# Designing a nanobody against a bacterial PIN domain-containing protein

The target, a bacterial PIN domain-containing protein: MIWFYLDPSAWVKRYAAEPGSEVMDALWEAFTRGQGRAFCGWLGFSELVWVLQRWRNRRGQDEEAFRTVYWQFRQDCQQVVWCSLSWQQVQASVSWIVRYNLNATDALHLQLALEQASLGNGEVWLVSSDRRLVRAARSESLKSLDPEYCVIDTVKEIFG

The starting nanobody, numbered sequentially along its chain: EVQLVESGGGLVQAGGSLRLSCAASGFTIRHRMPYWYRQAPGKEREWVAAIINANIIVYADSVKGRFTISRDNSKNTVYLQMNSLKPEDTAVYYCNVADFYADDGDGNYWGQGTQVTVSS

In silico complex, binder last:
Amino acid sequence: MIWFYLDPSAWVKRYAAEPGSEVMDALWEAFTRGQGRAFCGWLGFSELVWVLQRWRNRRGQDEEAFRTVYWQFRQDCQQVVWCSLSWQQVQASVSWIVRYNLNATDALHLQLALEQASLGNGEVWLVSSDRRLVRAARSESLKSLDPEYCVIDTVKEIFG
Amino acid sequence: EVQLVESGGGLVQAGGSLRLSCAASGFTIRHRMPYWYRQAPGKEREWVAAIINANIIVYADSVKGRFTISRDNSKNTVYLQMNSLKPEDTAVYYCNVADFYADDGDGNYWGQGTQVTVSS
Repeated sequence: MIWFYLDPSAWVKRYAAEPGSEVMDALWEAFTRGQGRAFCGWLGFSELVWVLQRWRNRRGQDEEAFRTVYWQFRQDCQQVVWCSLSWQQVQASVSWIVRYNLNATDALHLQLALEQASLGNGEVWLVSSDRRLVRAARSESLKSLDPEYCVIDTVKEIFG
Repeated sequence: EVQLVESGGGLVQAGGSLRLSCAASGFTIRHRMPYWYRQAPGKEREWVAAIINANIIVYADSVKGRFTISRDNSKNTVYLQMNSLKPEDTAVYYCNVADFYADDGDGNYWGQGTQVTVSS
């Protein structure tokens, strides 16, 4: 089983035409086919909603666009394995703040991805376009996929 | 040097069709989100349609089933096919292409507008 931790900076590309959107679409098609499993901490749900709300605010009165995108996001959430966040995980994440100068939420995302990797229940990839987070993950020997810096064939090779 | 130029507007009878084009120069529309807005006389600008990504295309309720937004990245052009036009579709139509995070300025581009007039 290949696990993919979905950081909001990459996941949002599912709902926006940005560099890497095609890679995220390909990845999500793989999830739908049962190839690999997406997972994320519940804080990522709120972060995604916040990003979509800010987009709505920037575009003014695009209420129907927002509702359509939000509905699609909620459908996608049904395919995600959700992780609760414990006080022990918050405490452990402090190392990533101090060592890598990550913001609080990025450190929590990293902690959750690293814990899944430590279980040995398969390969774990961090999916993120946040450069600081990706660098920190690689320094901790966690595989990472930045959809802005790869192509659709990269997704196929991971499964290959 | 950076431009969006709409074309294809005009006068058409109710029930007719028009195809609007929006050609970009000085920047690429690839990896950006195209929108159409319209503004009728005495009213605020309203959103009409958007391409969020390849799999998410959204329309205002007032135009669903009648209007189709599309893009051709190789021609750096956005389109709006307008069918079954009604007098209430009369407006200046504006093309907008924007980065997801853009507010105003860099990464958020507007055209000058093209007039569409639908006679009854």

All structures and binding outcomes here are computed predictions, not laboratory measurements.

1. Problem: What does glycine in place of Asp103, in the binder's CDR3, do? Solution: The design comes out far behind in the prediction. Asp103 rests against target Arg58 and forms a salt bridge that glycine cannot supply. The variant has no reliable modelled placement, so blaming that loss is only an inference.

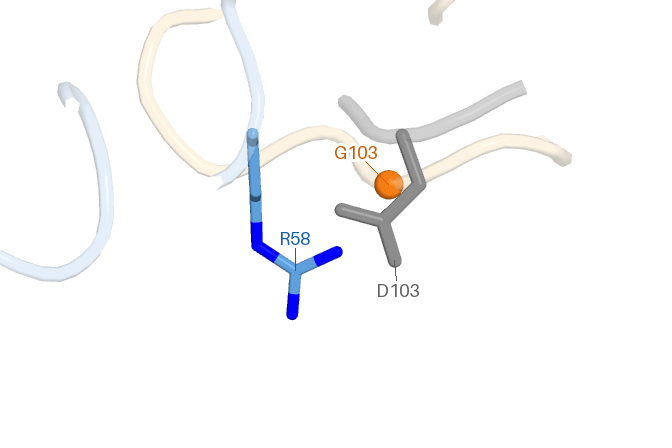
Glycine in place of Asp103 near target Arg58, with the old residue gray, the new orange and the target blue. Here and below, any dashes link polar atoms that lie close in one sampled model; the description keeps to bonds found in a majority of the models.

2. Problem: How does tyrosine in place of Asn53, in CDR2, fare? Solution: It is predicted to be strongly deleterious. Asn53 hydrogen-bonds to the backbone of target Arg14. A bulky ring probably cannot reproduce that short polar link, though the variant's position is uncertain.

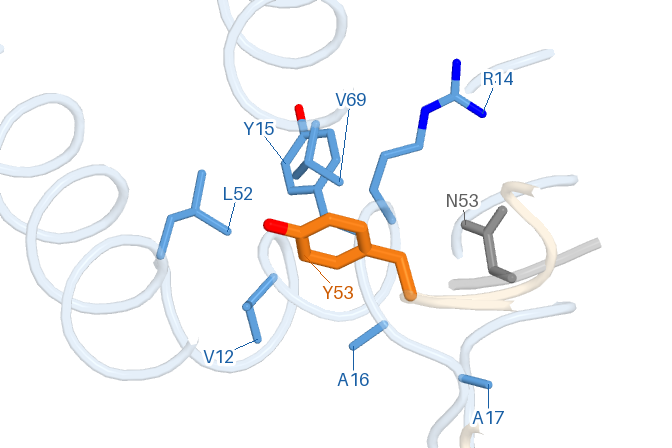
Tyrosine in place of Asn53, overlaid on the parent's pose near target Arg14, Tyr15 and Ala17.

3. Problem: What about threonine in place of Tyr35, in CDR1? Solution: This is a poorer predicted binder. Tyr35 hydrogen-bonds to target Trp55 and lies against Arg59. No dependable complex emerges with threonine, which keeps a hydroxyl but presumably lacks the reach.

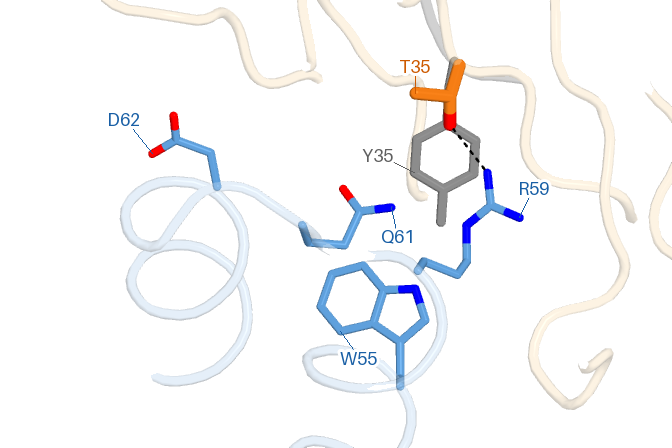
Threonine in place of Tyr35, with target Trp55, Arg59, Gln61 and Asp62.

4. Problem: And aspartate in place of Tyr35? Solution: The replacement is predicted to be very harmful. A carboxylate could in principle pair with target Arg59, but the design finds no convincing orientation. Charge seems a poor substitute for the ring and its hydrogen bond.

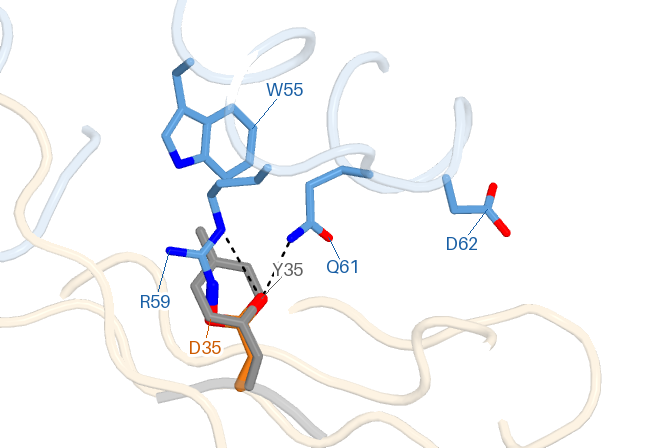
Aspartate in place of Tyr35, with target Trp55, Arg59, Gln61 and Asp62.

5. Problem: What follows from leucine in place of Val58, in CDR2? Solution: The design falls behind in the prediction. Valine fits against Ala65 and Thr68 on a target helix. Leucine is also hydrophobic but may be too long, although no trustworthy structure confirms crowding.

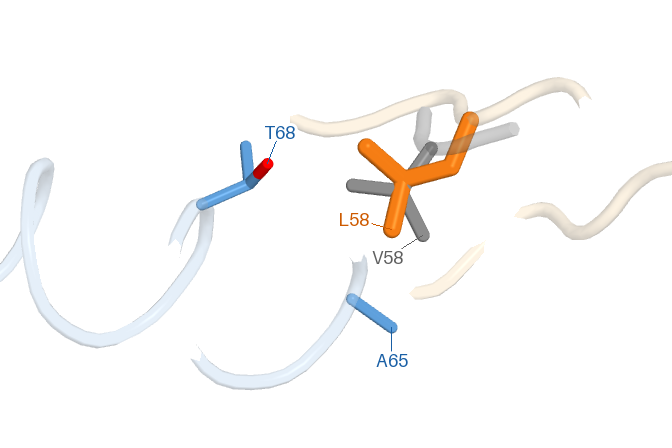
Leucine in place of Val58, beside target Ala65 and Thr68.

6. Problem: How does asparagine in place of Tyr35 compare with the parent sequence? Solution: It gives a much poorer predicted binder, with no settled placement. The neutral amide can form hydrogen bonds, but is probably too short to serve target Trp55 and Arg59 as tyrosine does.

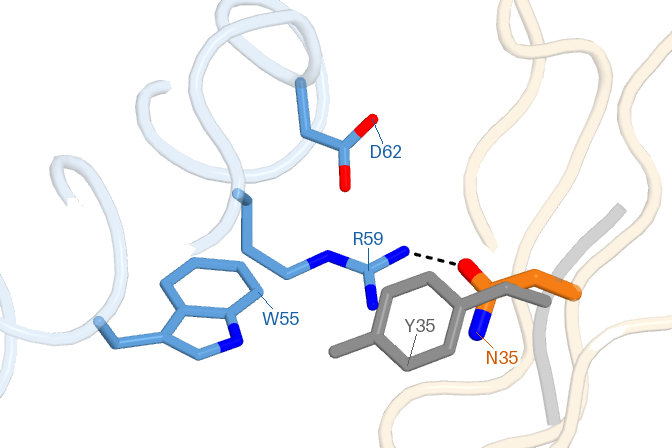
Asparagine in place of Tyr35, with target Trp55, Arg59 and Asp62.

7. Problem: What if CDR3 takes valine in place of Ala98 and aspartate in place of Phe100? Solution: The pair is predicted to be highly deleterious, leaving the complex uncertain. Ala98 only grazes target Arg59, whereas Phe100 nestles among target Val12, Ala16, Glu18, Val51 and Trp55. Putting a charge in that largely hydrophobic patch is a plausible cost, but neither replacement is tested alone.

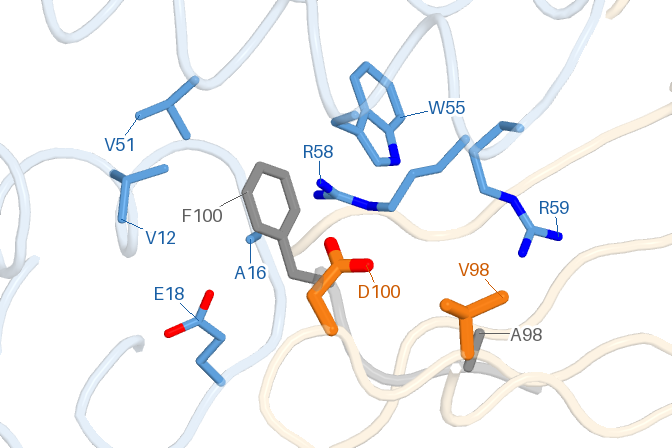
Valine in place of Ala98 and aspartate in place of Phe100, overlaid on the parent's pose near target Val12, Val51, Trp55 and Arg59.

8. Problem: What does lysine in place of Arg32, in CDR1, do? Solution: It comes out ahead in the prediction, and this design becomes the parent sequence. Both residues are positive and merely brush target Ala17, so the contacts do not explain the gain.

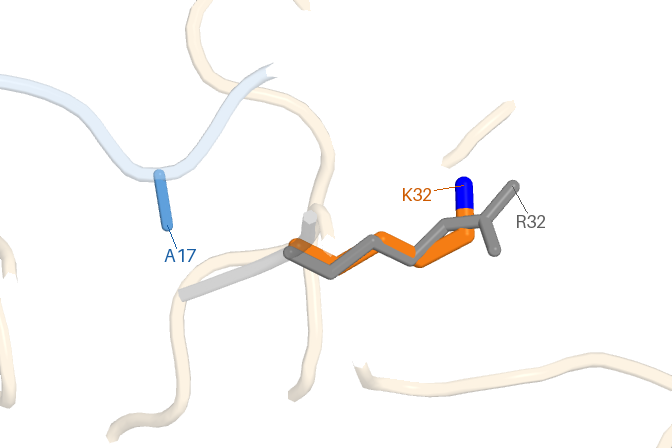
Lysine in place of Arg32, near target Ala17.

9. Problem: What about tyrosine in place of Val58 together with glutamine in place of Ala102, in CDR3? Solution: The prediction puts this design far behind, without a credible binding arrangement. In the parent, Val58 meets target Ala65 and Thr68, and the backbone of Ala102 hydrogen-bonds to target Arg58. Crowding at binder position 58 would fit the leucine result, but glutamine may also contribute.

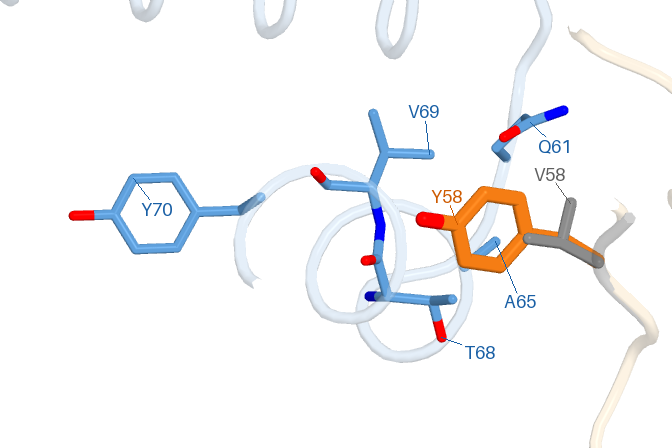
Tyrosine in place of Val58, overlaid on the parent's pose near target Ala65, Thr68 and Val69.

10. Problem: How does arginine in place of His31, in CDR1, fare? Solution: It is predicted to be harmful. Histidine lies against target Glu18 and Pro19. Arginine keeps the Glu18 contact and adds a salt bridge to target Glu22, but gives up Pro19, while binder Phe100 loses its contact with Glu18. The lost packing may outweigh the new charge pair.

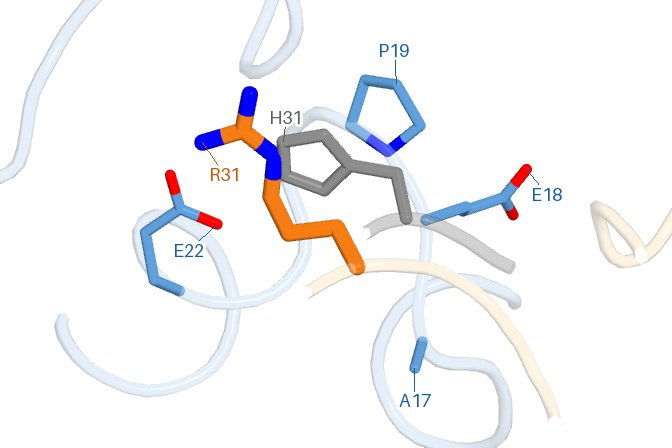
Arginine in place of His31, with target Ala17, Glu18, Pro19 and Glu22.

11. Problem: What happens with arginine in place of Tyr101, in CDR3? Solution: The result is a better predicted binder and the new parent sequence. Tyrosine only skims target Val12, Glu18, Val51 and Arg58, while arginine forms a salt bridge with Glu18. Trading a loosely engaged ring for a complementary charge likely explains the gain.

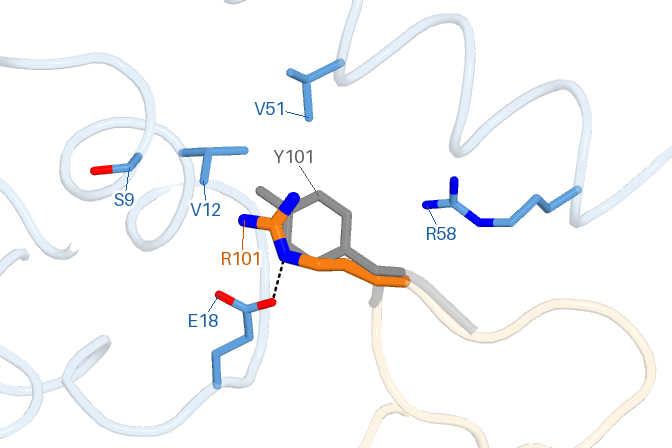
Arginine in place of Tyr101, with target Ser9, Val12, Glu18, Val51 and Arg58.

12. Problem: What is the effect of tyrosine in place of the binder's Lys32? Solution: It is predicted to be severely deleterious, and the variant cannot be placed reliably. Lysine hardly meets target Ala17, so direct contacts offer little explanation.

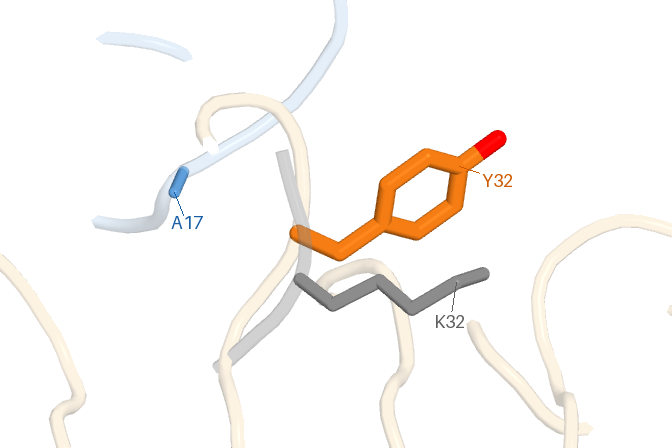
Tyrosine in place of Lys32, near target Ala17.

13. Problem: What about alanine in place of Pro34, in CDR1? Solution: This is predicted to be neutral, and the parent sequence keeps proline. Neither residue consistently touches the target. Elsewhere, the backbone of binder Asp61 gains a hydrogen bond to target Glu64, and binder Tyr37 loses one to the backbone of target Arg59.

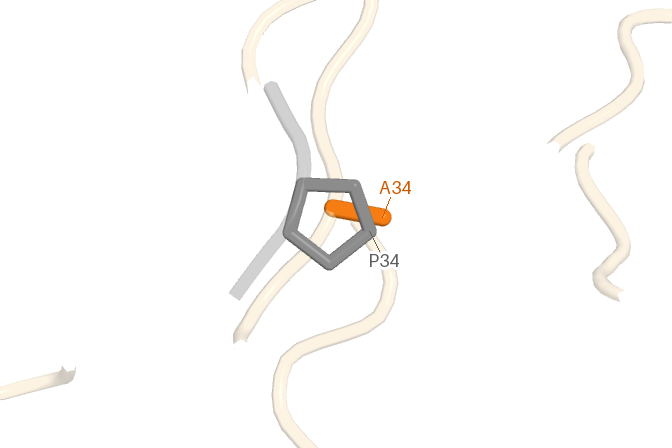
Alanine in place of Pro34, with no target residue near enough to draw.

14. Problem: With Lys32 and Arg101 now in the binder, how does asparagine in place of Tyr35 fare? Solution: Again it comes out far behind in the prediction. Asparagine loses the hydrogen bond to target Trp55 and scarcely reaches Arg59. Binder Met33, Tyr37 and Ile52 also lose contacts with target Ala16, the Arg59 backbone and Tyr15, respectively, suggesting that Tyr35 steadies the surrounding interface.

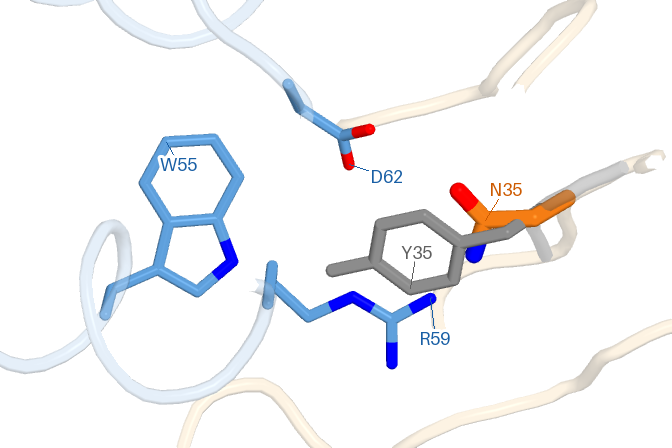
Asparagine in place of Tyr35, beside target Trp55, Arg59 and Asp62.

15. Problem: What comes of arginine in place of Asn55, in CDR2, together with glycine in place of Asp103? Solution: The pair is predicted to be beneficial, and both are kept. Asn55 makes only glancing contact with target Asp25, whereas arginine forms a salt bridge with it and hydrogen-bonds to the backbone of target Arg14, despite their like charges. Binder Arg30 gains a salt bridge to target Glu22, while binder Arg101 now sits near the positive target Lys13. Asp103 only grazes target Arg58 in this parent, as does glycine, so its removal may cost less than in design 1. Neither replacement can be credited alone.

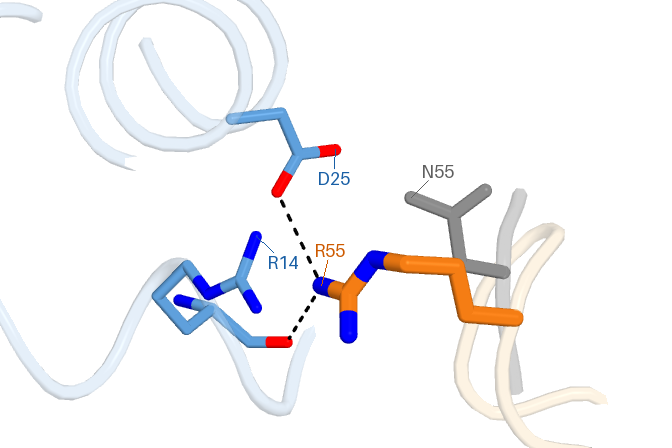
Arginine in place of Asn55, with target Arg14 and Asp25.

The best design carries Lys32, Arg55, Arg101 and Gly103, and is a far better predicted binder than the start: EVQLVESGGGLVQAGGSLRLSCAASGFTIRHKMPYWYRQAPGKEREWVAAIINARIIVYADSVKGRFTISRDNSKNTVYLQMNSLKPEDTAVYYCNVADFRAGDGDGNYWGQGTQVTVSS

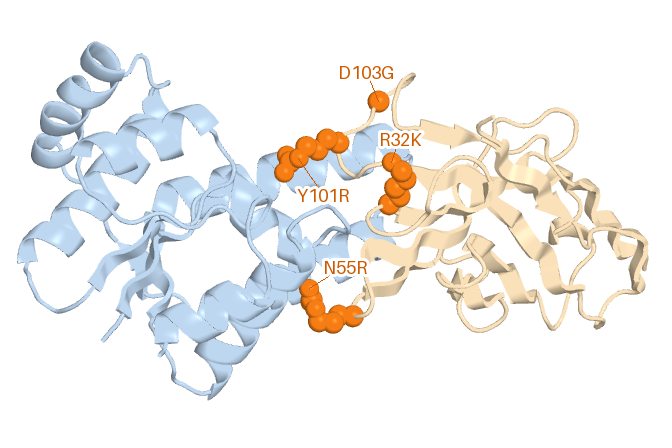
The final complex, with the target pale blue, the binder pale orange and side chains that differ from the start as orange spheres.

The predictions favor a binder with aromatic side chains around target Trp55. Binder Tyr35 supplies a ring and a hydrogen bond, while Phe100 occupies the neighboring hydrophobic patch. Compact residues are favored in CDR2 at Asn53, which bonds to the target backbone, and Val58, which meets a helix. His31 is preferred over arginine against target Glu18 and Pro19. Binder Met33, Tyr37, Trp47, Ile52, Ile56 and Asn96 also support the modelled interface, though no alternatives are tested.

Around this core, the predictions favor positive side chains that reach target acids from previously underused positions: Arg101 to Glu18 and, in combination with Gly103, Arg55 to Asp25. Lysine leads at binder position 32 for reasons the contacts leave open. The predictions disfavor short polar residues at binder position 35, added bulk at 53 or 58, tyrosine at 32 and, less certainly, a negative charge at 100.